Biochemist: An arginine stands out among the acidic and oily side chains of a helical patch on our target, RAM2, the alpha subunit of yeast protein farnesyltransferase/geranylgeranyltransferase type-1.

The target is: MEEYDYSDVKPLPIETDLQDELCRIMYTEDYKRLMGLARALISLNELSPRALQLTAEIIDVAPAFYTIWNYRFNIVRHMMSESEDTVLYLNKELDWLDEVTLNNPKNYQIWSYRQSLLKLHPSPSFKRELPILKLMIDDDSKNYHVWSYRKWCCLFFSDFQHELAYASDLIETDIYNNSAWTHRMFYWVNAKDVISKVELADELQFIMDKIQLVPQNISPWTYLRGFQELFHDRLQWDSKVVDFATTFIGDVLSLPIGSPEDLPEIESSYALEFLAYHWGADPCTRDNAVKAYSLLAIKYDPIRKNLWHHKINNLN

The starting nanobody is: EVQLVESGGGLVQAGGSLRLFCAASGFIFSIYAMAWLRQAPGKRREWVALITSGGSTDYADSVKDRFTISRDNAKNTVSLQMNSLKPEDTAIYFCARDLTTYYDSSGSEFDYWGQGTQVTVSS

Modelled complex:
Amino acid sequence: MEEYDYSDVKPLPIETDLQDELCRIMYTEDYKRLMGLARALISLNELSPRALQLTAEIIDVAPAFYTIWNYRFNIVRHMMSESEDTVLYLNKELDWLDEVTLNNPKNYQIWSYRQSLLKLHPSPSFKRELPILKLMIDDDSKNYHVWSYRKWCCLFFSDFQHELAYASDLIETDIYNNSAWTHRMFYWVNAKDVISKVELADELQFIMDKIQLVPQNISPWTYLRGFQELFHDRLQWDSKVVDFATTFIGDVLSLPIGSPEDLPEIESSYALEFLAYHWGADPCTRDNAVKAYSLLAIKYDPIRKNLWHHKINNLN
Amino acid sequence: EVQLVESGGGLVQAGGSLRLFCAASGFIFSIYAMAWLRQAPGKRREWVALITSGGSTDYADSVKDRFTISRDNAKNTVSLQMNSLKPEDTAIYFCARDLTTYYDSSGSEFDYWGQGTQVTVSS
């Protein structure tokens, strides 16, 4: 890091009410100096290499401070317009941001700033984004901000060519990863204007195969329900998915509802929930839905019994 | 600032060996694939070898079984061991950062290059 001379700059003190000053008594002298310099340079509208470096130092100690991110963006926009190679300038800024991201994995302002850089970039590249995205998802496969940024990239670049395979790989690594299942749905909703019957059949098979491996996994059951809701008029799967789901509950629907001790174990309470939802949508099968919700409330998911009673009430 | 600095080039007789090194700085080295390319006089730059962030390797047919690419993530270096050198291996060798090896090697894209190191193989 270069050391810049700020001897010509008079730091501006923190101007807060008395109560705020008392709450901020724990600020270090270094922090107060950095912020004082920043206020001074902002007031002077200085868009310079030393101002850029100052914002990096402040982000290192206070990465959630929105005003400093906005000031840095203004400096970058000004300095890139004077650069002989605008693409190289912005690529260097993105490389710096990768380092900040590694050191601040849960800071969402980084991703908002990154979007702003890509919108400014004369030749942005989705391929350049993939290494840092992979690193951050490998570190925390449920990081909502990183997944949101990846979805934004797909839409911004209009590029979904790798997303189905990527979601598949993550599901193979951890079949319980709901973020990967959600991203797979994002692909089907956004990537194609027309989905073929072969593609839909292959997707149903994928879902059923994953359910068969771990029947008590909520993610593929929720995915199946959502997929069926979105593509219902094109699927005509109703008997196939009902027959499939039924295999996970045995004959429990043919038994009288007694005490929980009289009911058998089942392979999946989520299968029972799926069937209840499916049957509740059709007046001809609503009695089956009421029974399935009752069984969930009594034995197979009693922790959520108030939800199941609410579902029954809405059917009647 | 991203920098890639090649070293280890020189003059060697045919059948000899050289080891090239590339020192990388200014980026998170461990998450990027790295490549060696070369350019002979009057020819287009050609791909030689690739090593992914995970350590998987791939080679051009012309150097397969003679060259070995490796990386040291602790030292931020990639190296190319070149054995059984031929006069046609004479070229400037470049280290490059490769963006596309995570998903599709057929779409390799290099965004940073070193200045290169000269390798000359005499007959």
């Amino acid at each position: 890091m270069e050391e810049y001379d700020y001897s010509d700059v008079k730091p501006l003190p923190i101007e807060t009410d008395l109560q705020d000053e008392l709450c901020r008594i724990m600020y270090t002298e270094d922090y107060k100096r950095l912020m004082g310099l920043a206020r001074a340079l902002i007031s002077l509208n200085e868009l310079s290499p030393r101002a850029l470096q100052l914002t990096a130092e402040i982000i290192d100690v206070a990465p959630a401070f929105y005003t400093i991110w906005n000031y840095r963006f203004n400096i970058v926009r000004h300095m890139m317009s004077e650069s002989e190679d605008t693409v190289l300038y912005l690529n260097k800024e993105l490389d710096w941001l990768d380092e900040v991201t590694l050191n601040n994995p849960k800071n969402y302002q980084i991703w908002s700033y990154r979007q702003s850089l890509l919108k400014l970039h004369p030749s942005p590249s989705f391929k350049r984004e993939l290494p840092i995205l992979k690193l951050m998802i490998d570190d925390d496969s449920k990081n909502y901000h990183v997944w949101s940024y990846r979805k934004w990239c797909c839409l911004f670049f209009s590029d979904f060519q790798h997303e189905l395979a990527y979601a598949s790989d993550l599901i193979e690594t951890d079949i319980y990863n709901n973020s990967a299942w959600t991203h797979r749905m994002f692909y089907w909703v956004n990537a194609k204007d027309v989905i073929s019957k072969v593609e839909l059949a292959d997707e149903l098979q994928f879902i059923m195969d994953k359910i068969q491996l771990v029947p008590q996994n909520i993610s593929p059951w929720t995915y199946l329900r959502g997929f069926q809701e979105l593509f219902h008029d094109r699927l005509q799967w109703d008997s196939k998915v009902v027959d499939f789901a039924t295999t996970f509950i045995g004959d429990v629907l043919s038994l009288p509802i007694g005490s929980p001790e009289d009911l058998p174990e089942i392979e999946s309470s989520y299968a029972l929930e799926f069937l209840a939802y499916h049957w509740g949508a059709d007046p001809c099968t609503r009695d089956n839905a009421v029974k399935a919700y009752s069984l969930l409330a009594i034995k197979y998911d009693p922790i959520r019994k108030n939800l199941w009673h609410h579902k029954i009430n809405n059917l009647n | 600032e991203v920098q890639l600095v090649e070293s280890g080039g020189g003059l060697v007789q045919a059948g000899g060996s050289l080891r090239l090194f590339c020192a990388a700085s200014g980026f998170i080295f461990s998450i990027y694939a790295m490549a060696w390319l070369r350019q002979a006089p009057g020819k287009r730059r050609e791909w030689v070898a690739l090593i992914t962030s995970g350590g998987s390797t791939d080679y051009a047919d012309s150097v397969k079984d003679r060259f070995t690419i490796s990386r040291d993530n602790a030292k931020n270096t990639v190296s190319l061991q070149m054995n059984s050198l031929k006069p046609e291996d004479t070229a400037i060798y470049f280290c490059a950062r490769d963006l596309t090896t995570y998903y599709d090697s057929s779409g390799s894209e290099f965004d940073y290059w070193g200045q290169g190191t000269q390798v000359t193989v005499s007959s």

Structural biologist: That is target R128, numbering each chain sequentially rather than by an antibody scheme. All structures and binding changes here are computed, not observed.

Biochemist: In the first round, do S30->K and S108->T diminish binding?

Structural biologist: Yes, slightly, in the prediction. K30 in CDR1 finds no steady partner, and T108 in CDR3 only grazes target K127. Binder Y103 and D111 lose packing against target H162 and R128, perhaps outweighing new backbone hydrogen bonds to target E99.

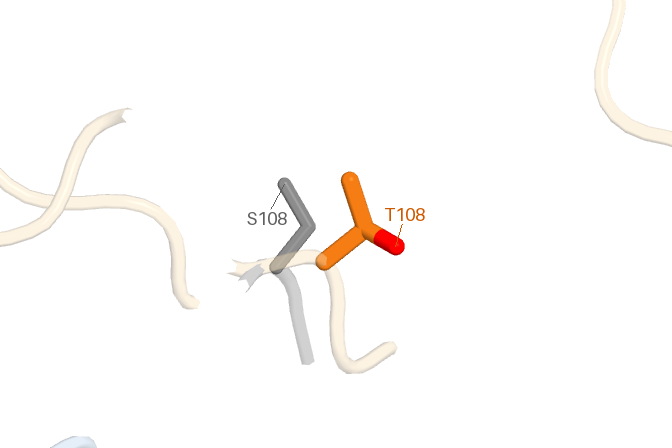
S108->T, with the old side chain gray and the new orange; target residues, where drawn, are blue. Dashes in these pictures mark polar contacts in a single prediction; a bond that most other predictions lack is treated as absent in the text.

Biochemist: Would you keep S106->L or drop it?

Structural biologist: Drop it; predicted binding suffers. This CDR3 serine has no steady contact, and leucine merely brushes target K127 and H162, while the same Y103 and D111 packing disappears.

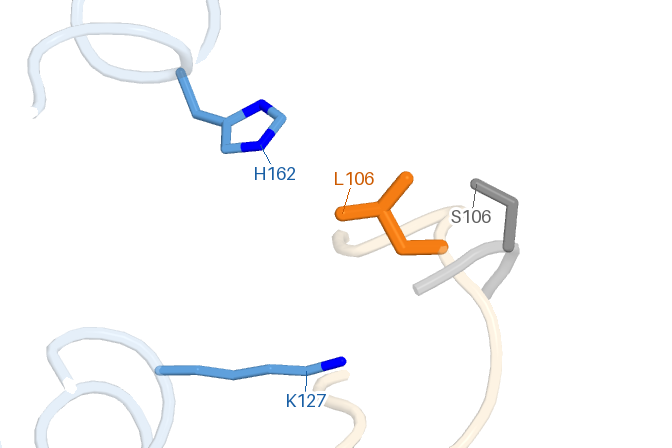
S106->L beside target K127 and H162.

Biochemist: Is Y112->Q worse than the best design so far, still the original?

Structural biologist: Yes, it is predicted to be worse. This CDR3 tyrosine rests against target L88 and hydrogen-bonds to target D95. With glutamine, the binder cannot be placed reliably, so blaming the missing ring is only an inference.

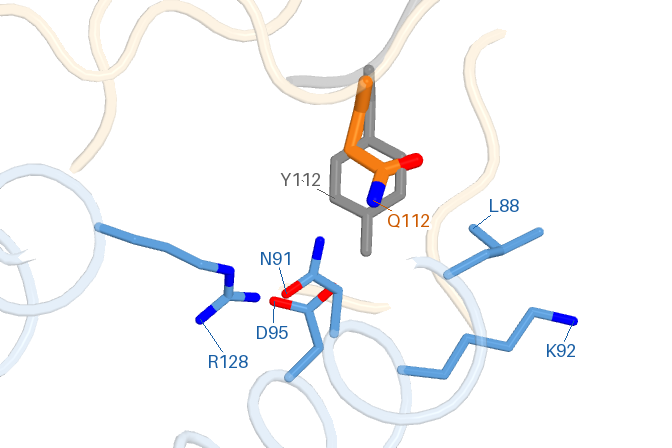
Y112->Q with target L88, D95 and R128.

Biochemist: Your verdict on Y32->W with A33->T: help, hindrance or neither?

Structural biologist: A predicted help, and both carry forward. In CDR1, tryptophan gives up tyrosine's hydrogen bond to target D98, keeps target P131 and adds packing against R128. Its broader ring plausibly covers the proline and arginine better. Position 33 has no steady contact either way, though this round cannot separate the replacements.

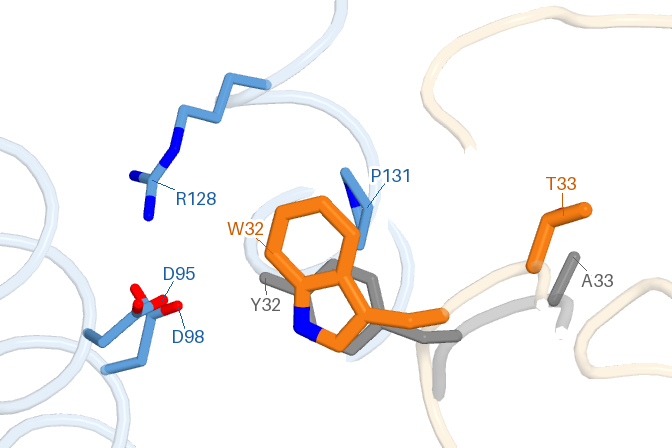
Y32->W and A33->T with target D98, R128 and P131.

Biochemist: Is binding diminished by S30->R, D58->Y, S106->L and S108->T?

Structural biologist: No, predicted binding is about level, and none is adopted. Unlike serine, R30 skims target L102 and L135, oily residues that offer its charge no partner. The other three stay off the target.

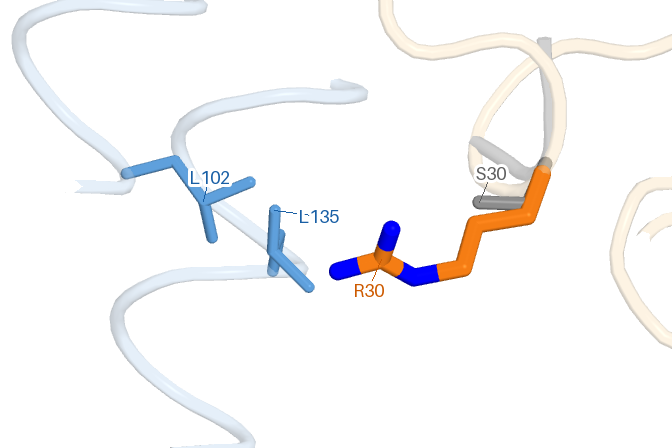
S30->R near target L102 and L135.

Biochemist: Keep or drop T33->A with S105->A?

Structural biologist: Either way; computed binding doesn't shift, so the design stands. Neither position holds the target before or after. That alanine can return at 33 suggests W32 supplies the earlier gain.

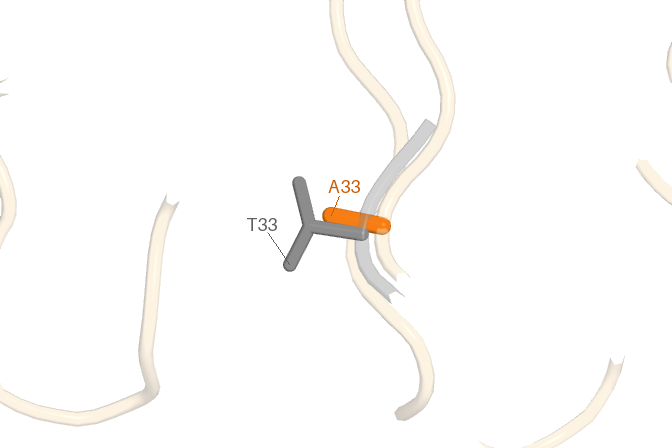
The binder's T33->A replacement.

Biochemist: Is the variant with I28->L, G54->E and S106->L worse?

Structural biologist: No, it is modelled as equivalent, and set aside. In CDR1, L28 retains target D98 and L102 but loses E99. In CDR2, E54 gains a salt bridge to target K134 but approaches target D138, so attraction and repulsion may cancel.

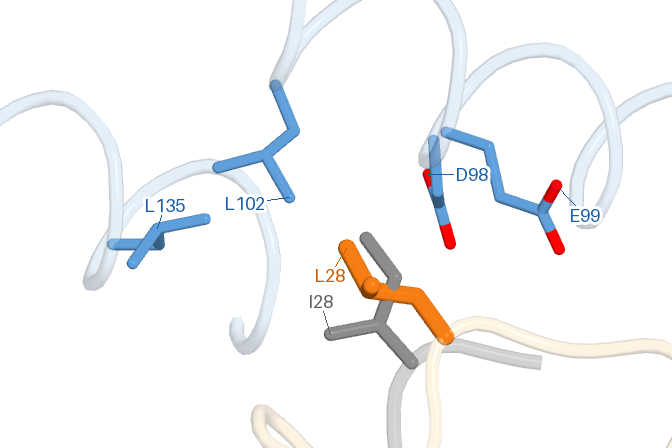
I28->L with target D98, E99 and L102.

Biochemist: Are S30->K, T33->A and T52->R a help or a hindrance?

Structural biologist: Neither, by prediction, so they aren't retained. None of these positions engages the target, before or after. Elsewhere, binder I28 gains a backbone hydrogen bond to target E99, while binder D111 loses its salt bridge to R128.

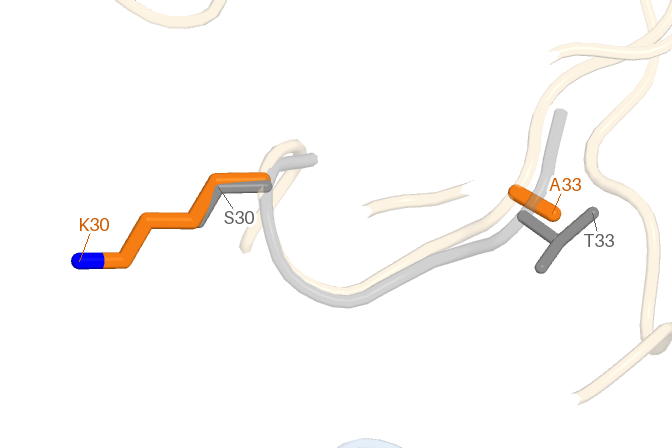
The binder's S30->K and T33->A replacements.

Biochemist: Does R97->F diminish binding?

Structural biologist: Yes, predicted binding falls sharply, so arginine stays. At the base of CDR3, it forms a salt bridge with target D95, despite the like charge of R128 nearby. Phenylalanine cannot pair with that acid, a likely reason for the loss, though the variant has no trustworthy pose.

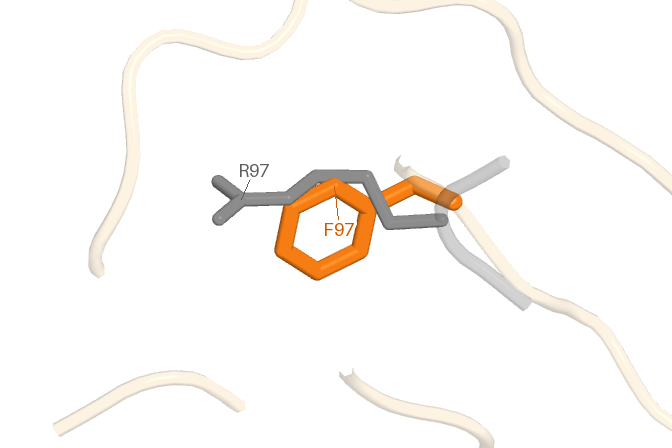
R97->F, with the old binder laid onto the new pose.

Biochemist: Would you keep I28->L, S30->K and T52->R together?

Structural biologist: Keep them; modelled binding improves. L28 covers target D98, E99 and L102 just as isoleucine does, and K30 now leans on L102, presumably through its hydrocarbon stem. Binder I31 adds packing against D98, while R52 in CDR2 has no steady contact. Each replacement also appears in a neutral round, so the combination may matter.

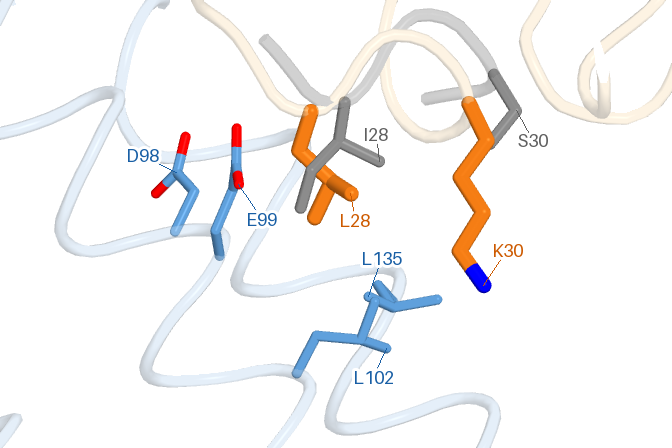
I28->L and S30->K with target D98, E99, L102 and L135.

Biochemist: Is S108->T alone worse than the best design so far?

Structural biologist: No, it is predicted to be equivalent, and serine stays. Neither side chain settles on the target, so the extra methyl apparently has nothing to cover.

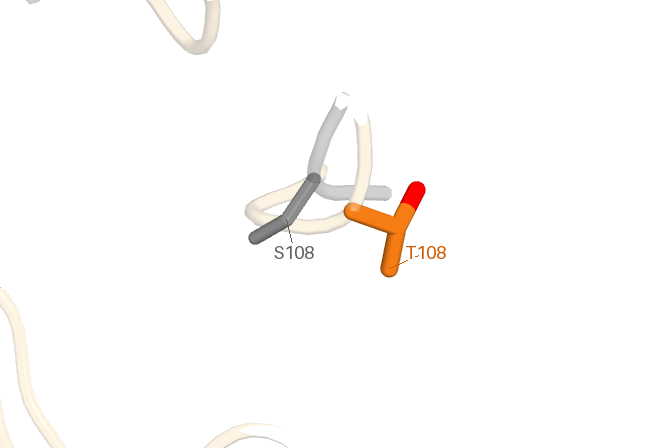
The binder's S108->T replacement.

Biochemist: What is your verdict on F27->N with Y112->F?

Structural biologist: A large predicted hindrance; both are discarded. F27 in CDR1 lies against target D95, which also hydrogen-bonds to binder Y112. The replacements remove a ring and a hydroxyl around that aspartate, but they come together and yield no reliable pose, so neither can be singled out.

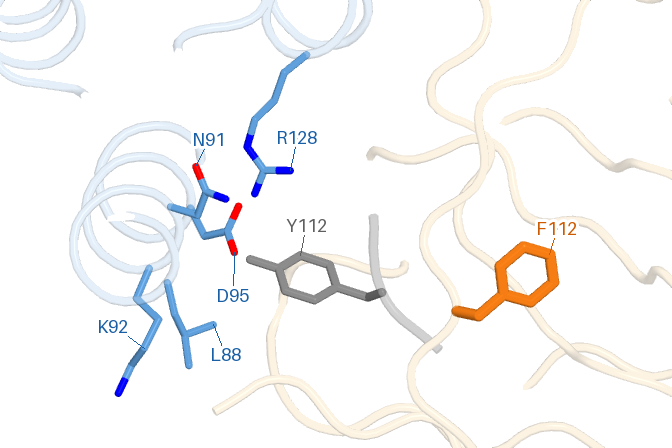
Y112->F with target L88, D95 and R128.

Biochemist: Do D58->Y, S105->A and S106->L diminish binding?

Structural biologist: No, computed binding holds level, and the design stays put. Old and new side chains alike lack steady contacts. Binder Y112 loses its hydrogen bond to target D95, suggesting that bond is dispensable.

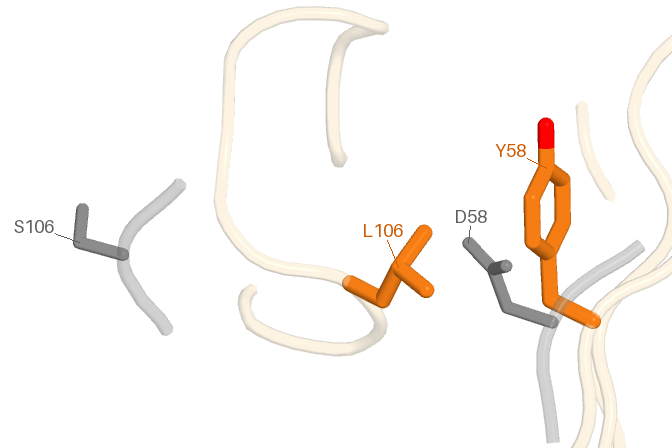
The binder's D58->Y and S106->L replacements.

Biochemist: Keep or drop A35->S, G54->E and S105->E?

Structural biologist: Keep them; predicted binding improves. E54 just reaches target K134, unlike glycine, while positions 35 and 105 remain out of contact. Binder D104 gains a hydrogen bond to target H162, and K30 leaves L102. Added negative charge may suit the target's nearby lysines, but the contacts don't establish a cause.

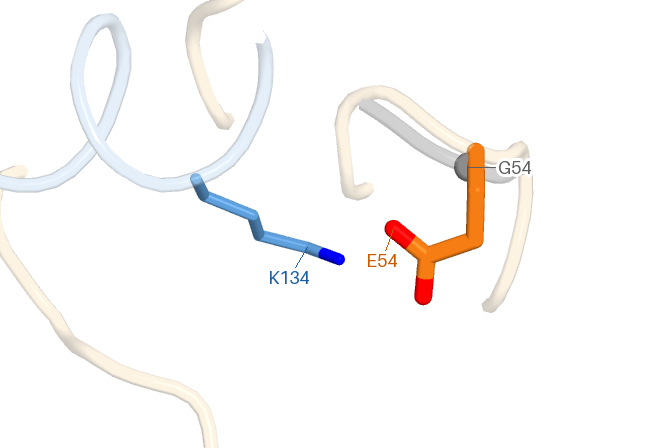
G54->E beside target K134.

Biochemist: Is the design worse with D58->Y, Y102->P, S106->L and S108->T?

Structural biologist: No, it is predicted to be slightly better, and all four carry forward. Proline removes Y102's faint contact with target D169, and none of the new residues holds the target. Binder K30 regains L102, while D111 loses its salt bridge to R128. Proline might stiffen CDR3, but the contacts leave the gain unexplained.

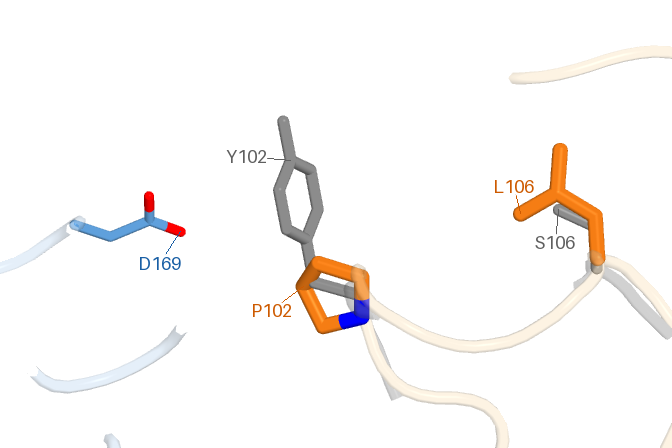
Y102->P and S106->L with target D169.

Biochemist: Do T33->A, S53->E and E54->S help or hinder?

Structural biologist: Neither, really, in the model, so they are left out. Moving the CDR2 acid from 54 to 53 trades a glancing contact for a salt bridge with target K134, and 33 remains unengaged. Competition from water may limit what that bridge is worth.

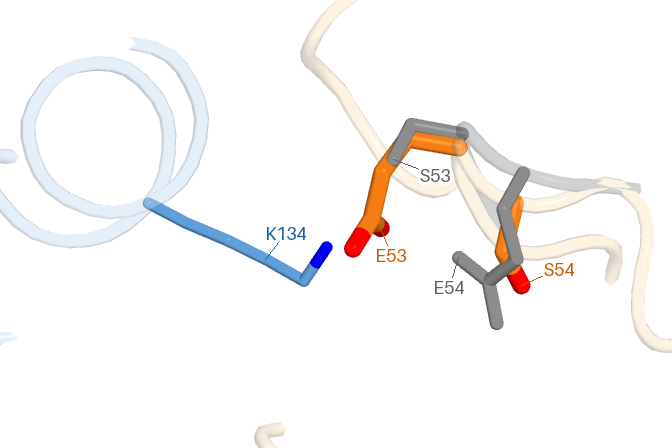
S53->E and E54->S beside target K134.

Biochemist: Is binding diminished with E54->Y?

Structural biologist: No, it is expected to be unchanged, and glutamate stays. Tyrosine packs against target K134, perhaps exchanging loose charge attraction for comparable surface contact.

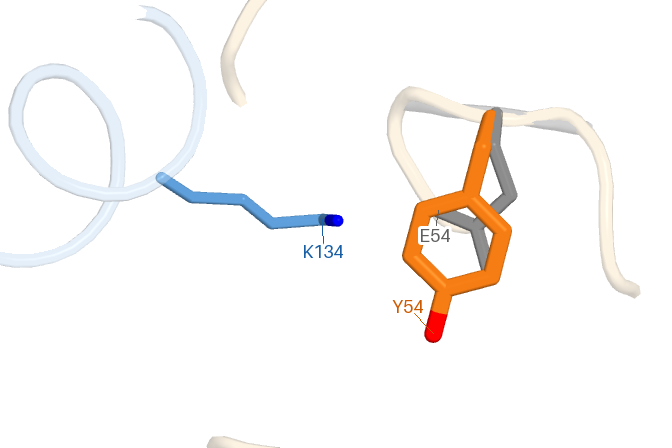
E54->Y beside target K134.

Biochemist: Which design is best overall?

Structural biologist: The one from round fifteen, predicted to bind far better than the start, with a confidently modelled interface. It carries I28->L, S30->K, Y32->W, A33->T, A35->S, T52->R, G54->E, D58->Y, Y102->P, S105->E, S106->L and S108->T.

Its sequence is: EVQLVESGGGLVQAGGSLRLFCAASGFLFKIWTMSWLRQAPGKRREWVALIRSEGSTYYADSVKDRFTISRDNAKNTVSLQMNSLKPEDTAIYFCARDLTTPYDELGTEFDYWGQGTQVTVSS

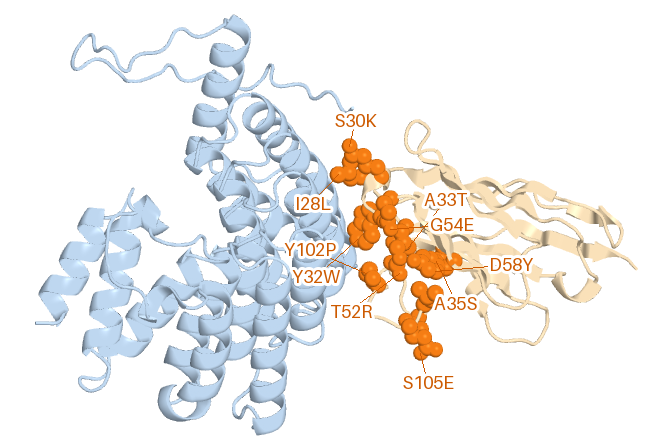
The whole final complex, target pale blue and binder pale orange, with side chains that differ from the start as orange spheres.

Biochemist: So what does this target want from a binder?

Structural biologist: The predictions favor binder R97 paired with target D95, supported by aromatic F27 and Y112 against target D95 and L88. They favor a hydrophobic CDR1, with L28 on target L102, I31 on target P131, I132 and L135, and W32 across target R128 and P131. In the final CDR3, Y103 lies along target H162, A165, Y166 and D169, while acidic D104 and E109 pair with target K127, although no round tests those three binder positions.

Extra contacts with target K134 bring little predicted benefit, and L106 is harmful alone in the starting design but tolerated in later combinations. Above all, the predictions argue against removing the charge at binder position 97, putting glutamine at 112, or giving up the F27 ring and Y112 hydroxyl together.